The target is 2-amino-4-hydroxy-6-hydroxymethyldihydropteridine pyrophosphokinase from Gammaproteobacteria.

Target sequence: MIKVIIAIGSNLGDPVAQAKVAINALHQLPDSKVTAVSSLYSSSPMGPQDQPDYINAVVEIETNLAPMELLDLTQKIELEQGRVRKEERWGPRTLDLDIILFGDQTIDNERLTVPHYGMKEREFVLYPLAEIYNDLTLPDGTTLSQLLKTVDRNGLSIWED

Starting minibinder: QMTLEEYVARLKENGIPIYKAMQESPDTAVVITRANRKRVMVFTFERDEDGEPVVSDISFKPRPEKYANQ

Folding the sequences together gives this model.
């Protein structure tokens, strides 16, 4: 099995509930095991009166799926769980599942770029990763510790139920 | 009809490592798993309309010291 990092982003409707549904869906992937899950993160106000505008998390899995097989399955989850029906048609997608890392592989084709092209600058990926790993080395030798020195938290904090 | 052991078996089939499982009522079970090195996940299972156990909630808690090496 190969270790893979998947980032969850949810931003419309009930993003906390949607992120939890996504975590549950990832537990049900074939030929795979969920081996770590970060907390849910938000930079929105936190309190009983407010829902956050955005929820982010990262999930580590171990998988025997090929990268494109995994991508097909994560896109299916996005489609089935991240859509809102409006007047007999589908509304905008409210869930993103991004493959961030696939073992130590570098992948670059029309459908998939791994390591994910934006991960080095995204606090909402890097800080949840820091909850899972003490440190992490990317295929190009860059470390999570190095990235966290230059990427601000931007008010990101753990969402508590 | 489904017992706590049946809920746990279903979780294990889904690859969820389990610290603790508790039957809260005939229709509700709670399962605690490792989320990461700092936190645990608490799954709540409730029966759906067909009597099947489904995840109804997930919450995150600091990992208790008693699970520190697990």
């Amino acid at each position: 099995m190969i270790k893979v990092i998947i980032a969850i982003g949810s931003n419309l409707g009930d993003p906390v509930a949607q992120a939890k549904v996504a975590i549950n869906a990832l537990h049900q992937l074939p030929d795979s095991k969920v081996t770590a899950v970060s907390s849910l993160y938000s930079s929105s106000p936190m309190g009983p009166q407010d829902q956050p505008d955005y929820i982010n998390a990262v999930v580590e899995i171990e998988t025997n799926l090929a990268p494109m097989e995994l991508l097909d399955l994560t896109q299916k989850i996005e489609l089935e769980q991240g859509r809102v029906r409006k007047e007999e048609r589908w509304g905008p997608r409210t869930l993103d599942l991004d493959i961030i890392l696939f073992g130590d592989q570098t992948i670059d084709n029309e459908r998939l770029t791994v390591p994910h092209y934006g991960m080095k600058e995204r606090e909402f990926v890097l800080y949840p990763l820091a909850e899972i790993y003490n440190d992490l080395t990317l295929p190009d030798g860059t470390t999570l510790s190095q990235l966290l020195k230059t990427v601000d938290r931007n008010g990101l904090s753990i969402w508590e139920d | 009809q489904m017992t706590l052991e049946e809920y746990v078996a279903r979780l294990k089939e889904n690859g969820i490592p389990i610290y603790k499982a508790m039957q809260e009522s005939p229709d509700t079970a709670v399962v605690i798993t490792r989320a990461n090195r700092k936190r645990v996940m608490v799954f709540t299972f409730e029966r759906d309309e067909d009597g099947e156990p489904v995840v109804s909630d997930i919450s995150f808690k600091p990992r208790p010291e008693k699970y520190a090496n697990q």

All structures and binding effects described here are computed predictions, not measurements.

## Trial 1: I58->Y and F60->K

Swapping I58->Y and F60->K together on the binder's fourth strand is expected to hurt badly. I58 originally rests against target K20 and I23, while F60 nestles among target I23, V37, S38, S39 and L40. The variant cannot be placed reliably on the target. A charge in this largely nonpolar patch is a plausible cause, but neither swap is tested alone.

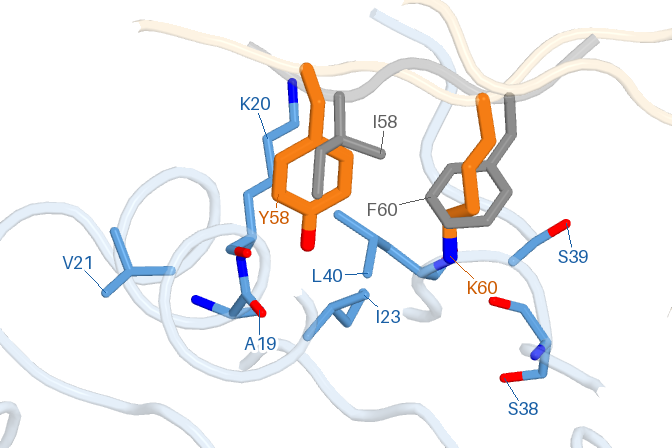
I58->Y and F60->K laid onto the earlier pose near target K20, I23 and L40, with old side chains gray, new ones orange and target residues blue. These views use one predicted model apiece and draw its polar contacts as dashes; a bond that most other predictions lack is treated as absent in the text.

## Trial 2: R39->D

With R39->D on the binder's third strand, computed binding goes down sharply. Arginine forms a salt bridge with target E160, whereas the aspartate variant finds no dependable binding position. Reversing the charge probably turns attraction into repulsion.

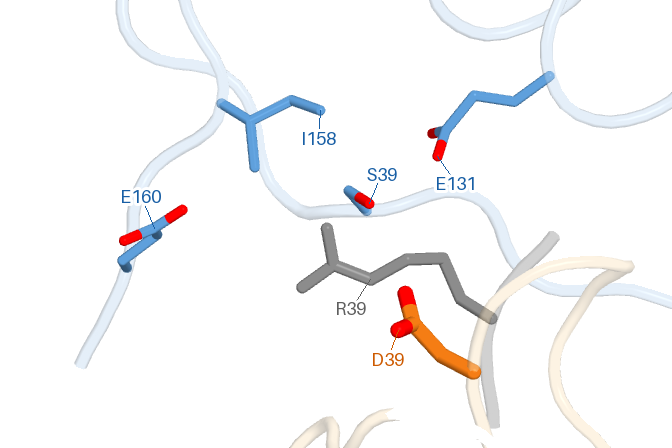
R39->D with target S39, E131, I158 and E160.

## Trial 3: N14->D

The predicted effect of N14->D, in the binder's first helix, is positive. Asparagine only grazes target H27, while aspartate lies against target K33 and makes a backbone hydrogen bond with it. Binder R10 also gains a hydrogen bond to the target H27 backbone. A negative charge may suit the neighboring lysine, and D14 joins the working design.

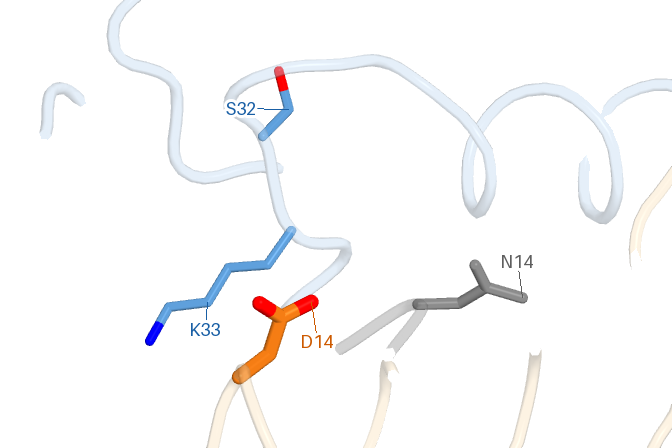
N14->D beside target S32 and K33, with the old binder laid onto the new pose.

## Trial 4: R10->K

In the same helix, R10->K is expected to hurt. Arginine hydrogen-bonds to the backbone of target H27, Q28, L29 and S32, but lysine holds no lasting contact here. Binder Y7 also loses its hydrogen bond to target H27. Lysine keeps the charge, yet probably cannot reach several backbone oxygens the way arginine's broad tip does.

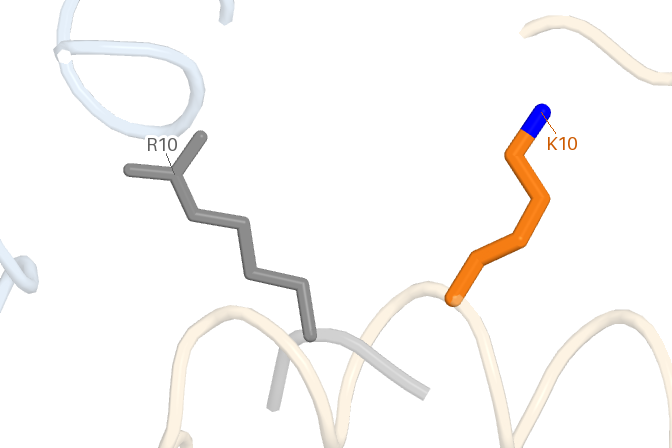
R10->K, with the old binder laid onto the new pose.

## Trial 5: D57->Y

Computed binding drops steeply with D57->Y on the fourth strand. Aspartate forms a salt bridge with target K20, although it sits near the like-charged target D161. Tyrosine trades that bridge for a hydrogen bond to D161. Binder R37 also loses its bond to the target E131 backbone, and binder I58 leaves target I23. The bridge seems worth the nearby repulsion.

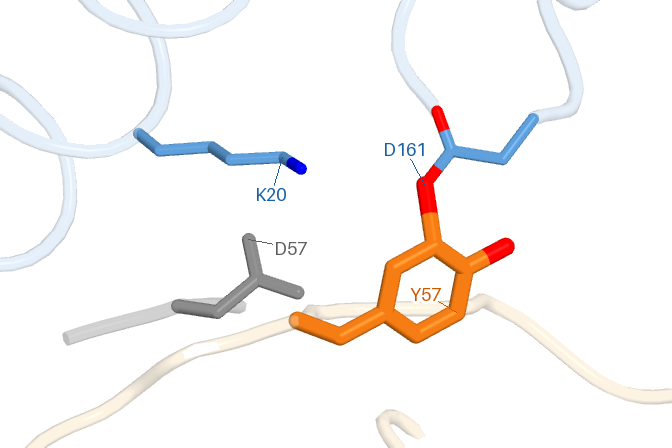
D57->Y with target K20 and D161.

## Trial 6: R10->K and K66->E

Pairing R10->K with the binder loop swap K66->E is expected to help. Of arginine's backbone hydrogen bonds, K10 keeps just the one to target S32. Position 66 makes no sustained target contact before or after.

Since R10->K alone is unfavorable on the same working design, K66->E appears to make the difference. Its contacts do not explain why, though overall charge could play a part. Both swaps are carried forward.

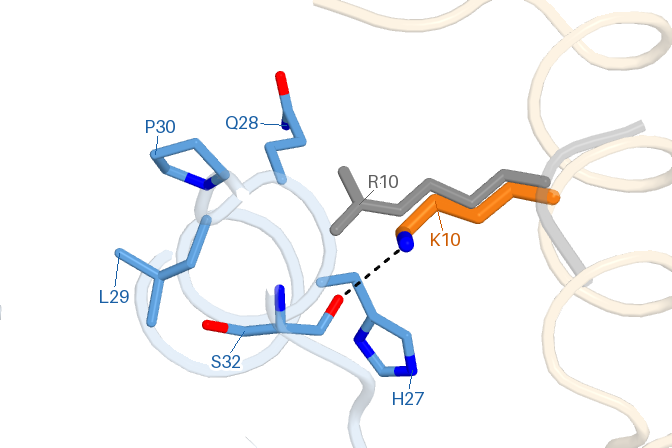
R10->K with target H27, Q28, L29, P30 and S32.

## Trial 7: V55->Y

V55->Y on the fourth strand leaves computed binding essentially unchanged. Both side chains touch target N24. Tyrosine adds a hydrogen bond to the target K20 backbone, and binder M41 gains contact with target H27. The ring apparently fits, but extra contacts need not bring a benefit, and the working design keeps valine.

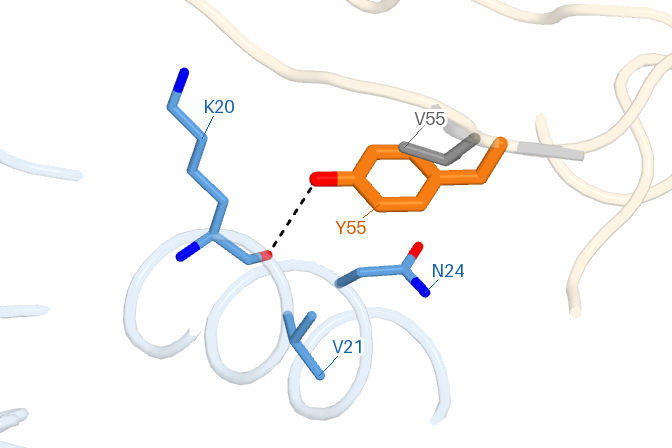
V55->Y with target K20, V21 and N24.

## Trial 8: M2->D

The predicted effect of M2->D, in the binder's opening loop, is strongly negative. Methionine lies against target Q28, while aspartate finds no stable partner. A short, charged side chain probably cannot replace that long nonpolar surface.

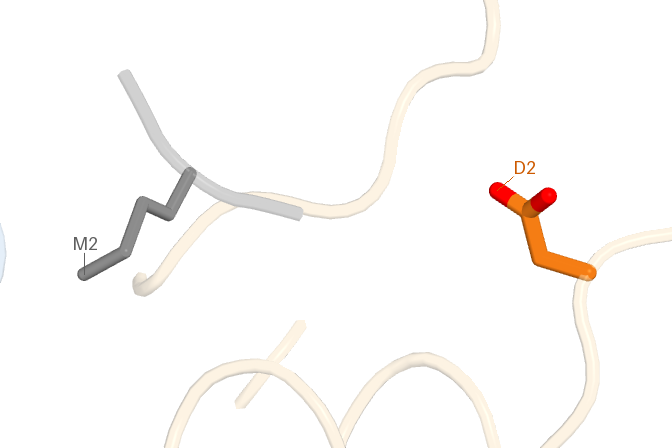
M2->D, with the old binder laid onto the new pose.

## Trial 9: M2->E

M2->E is also expected to hurt a great deal. Glutamate reaches farther than aspartate, but it too loses the contact with target Q28. Together, the two trials suggest that the trouble lies in putting an acid where methionine was, more than in length alone.

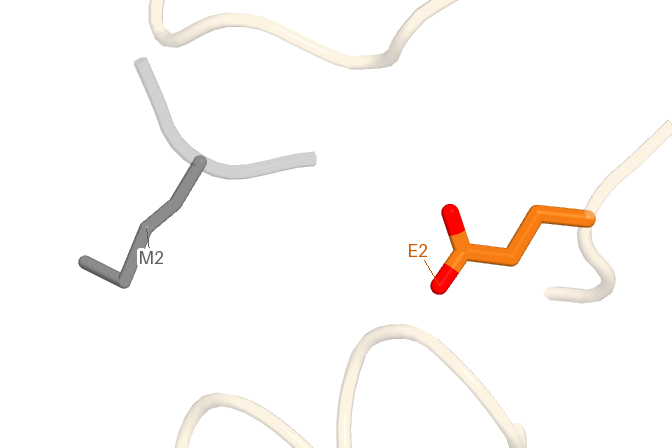
M2->E, with the earlier binder overlaid on the new pose.

## Trial 10: I58->M

Computed binding goes down with I58->M on the fourth strand. Methionine keeps the backbone hydrogen bond to target K20 and the contacts with K20 and I23, and it also reaches target N24. However, binder F60 loses touch with target I23. Compact, branched isoleucine may let the neighboring ring settle better.

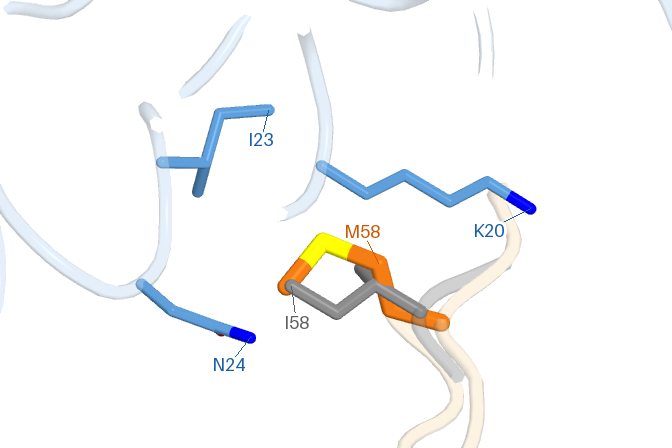
I58->M with target K20, I23 and N24.

## Trial 11: Y7->L and V55->I

Combining Y7->L in the first helix with V55->I on the fourth strand has a large negative predicted effect. Leucine loses tyrosine's contact with target H27, while isoleucine still touches target N24. Binder M2, K10 and D14 lose contacts with target Q28, S32 and K33 respectively, although binder I16 and M41 gain others. This suggests a loosened helix, but the two swaps cannot be separated.

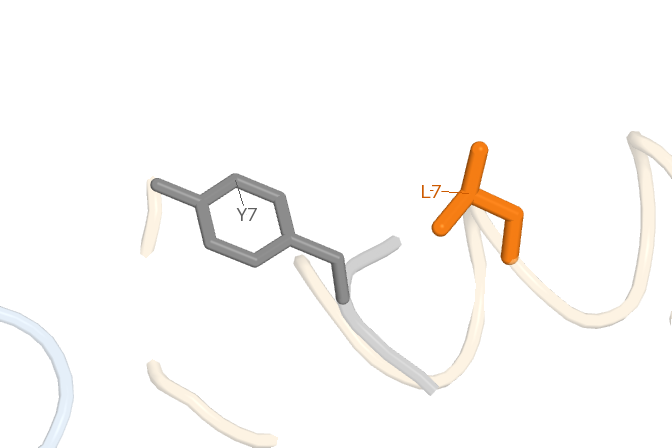
Y7->L, with the old binder laid onto the new pose.

## Trial 12: F43->W

On the third strand, F43->W is expected to hurt. Phenylalanine only brushes target H27, whereas tryptophan presses against it, and binder I16 gains contact there too. Meanwhile binder Y7 loses target H27, binder M2 loses target Q28, and binder K10 loses its bond to target S32. The larger ring may be crowding the first helix.

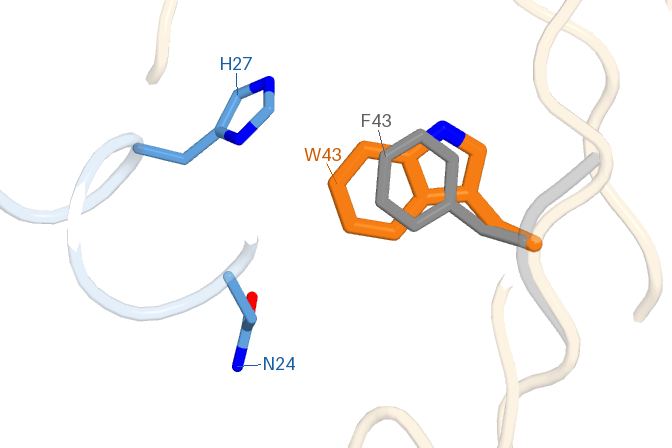
F43->W with target N24 and H27.

## Trial 13: D14->F

D14->F in the first helix lowers computed binding. Phenylalanine keeps both the backbone hydrogen bond and the contact with target K33, and binder K10 gains a bond to the target H27 backbone. These contacts do not account for the decline, though losing a negative charge beside K33 might.

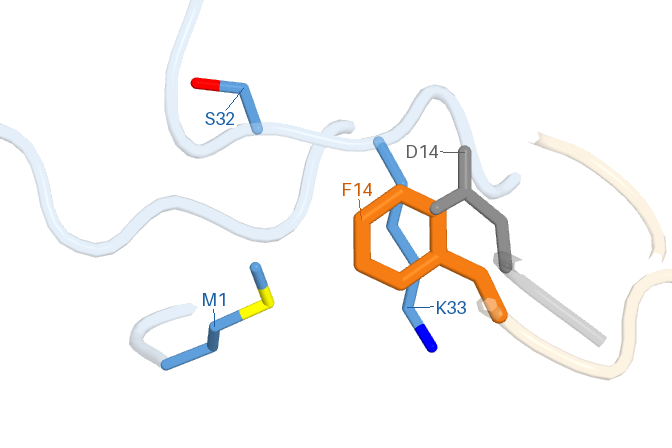
D14->F with target M1, S32 and K33.

## Trial 14: K20->A

Computed binding goes up with K20->A on the binder's own first strand. Neither side chain engages the target consistently, so the effect is probably indirect. Binder M2 gains a backbone hydrogen bond to target Q28, while binder M41 and I58 reach target H27 and N24 respectively. Trimming the lysine may help the fold seat itself, and A20 enters the working design.

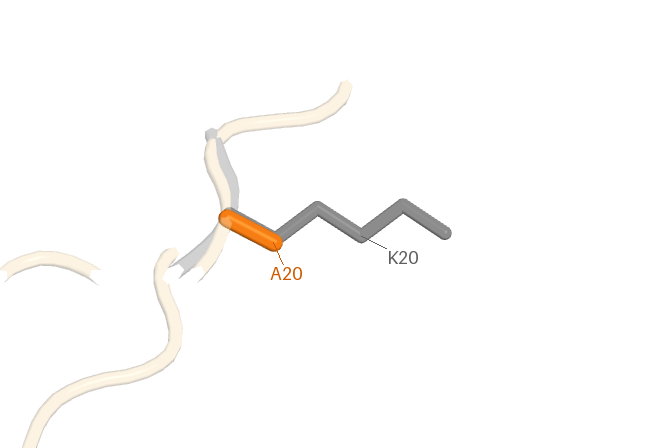
Binder K20->A, with no target residue close enough to draw.

## Trial 15: A35->M

A35->M on the second strand is expected to hurt severely. The backbone pairing with target V37 survives, and methionine adds contacts with target V37 and S38. But binder F60 loses target V37, binder N36 no longer rests against target E131, and binder R37 loses its bond to the target Y133 backbone. The added bulk seems to displace its neighbors.

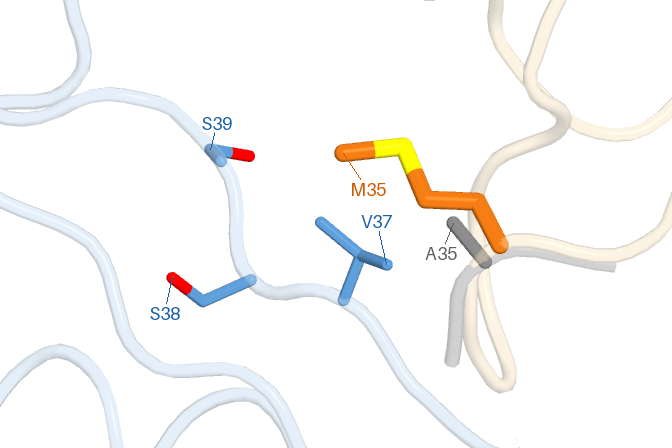
A35->M with target V37, S38 and S39.

## Trial 16: K10->T and V55->Y

With K10->T and V55->Y together, computed binding falls a long way. Threonine loses lysine's hydrogen bond to the target S32 backbone, while tyrosine stays against target N24. The contacts gained in trial 14 also disappear. V55->Y was neutral on an earlier working design, so the short threonine is the likelier cause, though it is never tested alone.

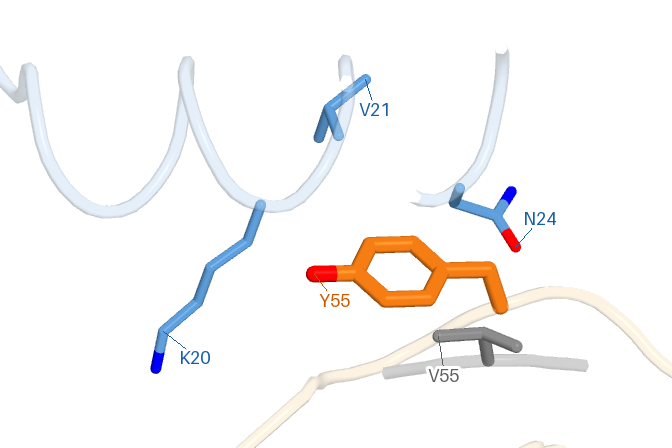
V55->Y beside target K20, V21 and N24.

## Trial 17: D14->P

For D14->P in the first helix, the predicted effect is strongly negative. Proline merely skims target S32 and K33, and the backbone hydrogen bond to K33 is gone. Binder M2 and Y7 lose target Q28 and H27, although binder I16 gains target V34. Proline's rigid ring and missing amide hydrogen probably distort the helix.

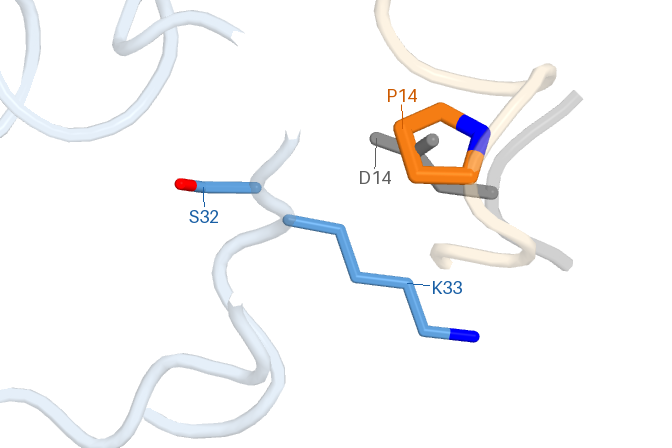
D14->P with target S32 and K33.

## The final design

The best design carries R10->K, N14->D, K20->A and K66->E, and its predicted binding is far better than that of the start, with a confidently modelled interface.

Final sequence: QMTLEEYVAKLKEDGIPIYAAMQESPDTAVVITRANRKRVMVFTFERDEDGEPVVSDISFKPRPEEYANQ

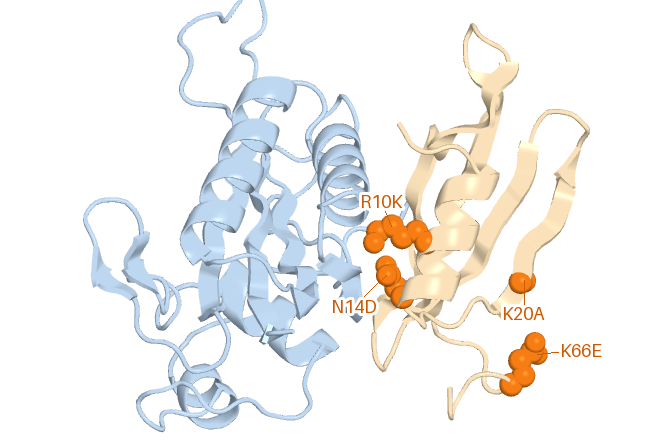
The final complex, with the target pale blue, the binder pale orange and side chains that differ from the start as orange spheres.

## What this target wants

The predictions favor a closely fitted nonpolar center, with binder I58 and F60 covering the area around target I23 and V37. Beside them, a small residue at binder position 35 pairs its backbone with target V37, and binder N36 and R37 hydrogen-bond to the target stretch from A130 to Y133.

Around that center, they favor complementary charges: binder R39 for target E160, binder D57 for target K20, and binder D14 beside target K33. Target Q28 and H27 are best met by methionine at binder position 2 and tyrosine at 7, while position 10 appears to suit a long hydrogen-bond donor that reaches the target backbone. Away from the interface, binder A20 is favored, as is E66 alongside K10.

The predictions argue against acids at binder positions 2 and 39, tyrosine at 57, methionine at 58, extra bulk at 35 or 43, and phenylalanine or proline at 14. Position 55 can accommodate tyrosine, but at 35, 43 and 58, a new contact comes at the cost of neighboring ones and lowers computed binding.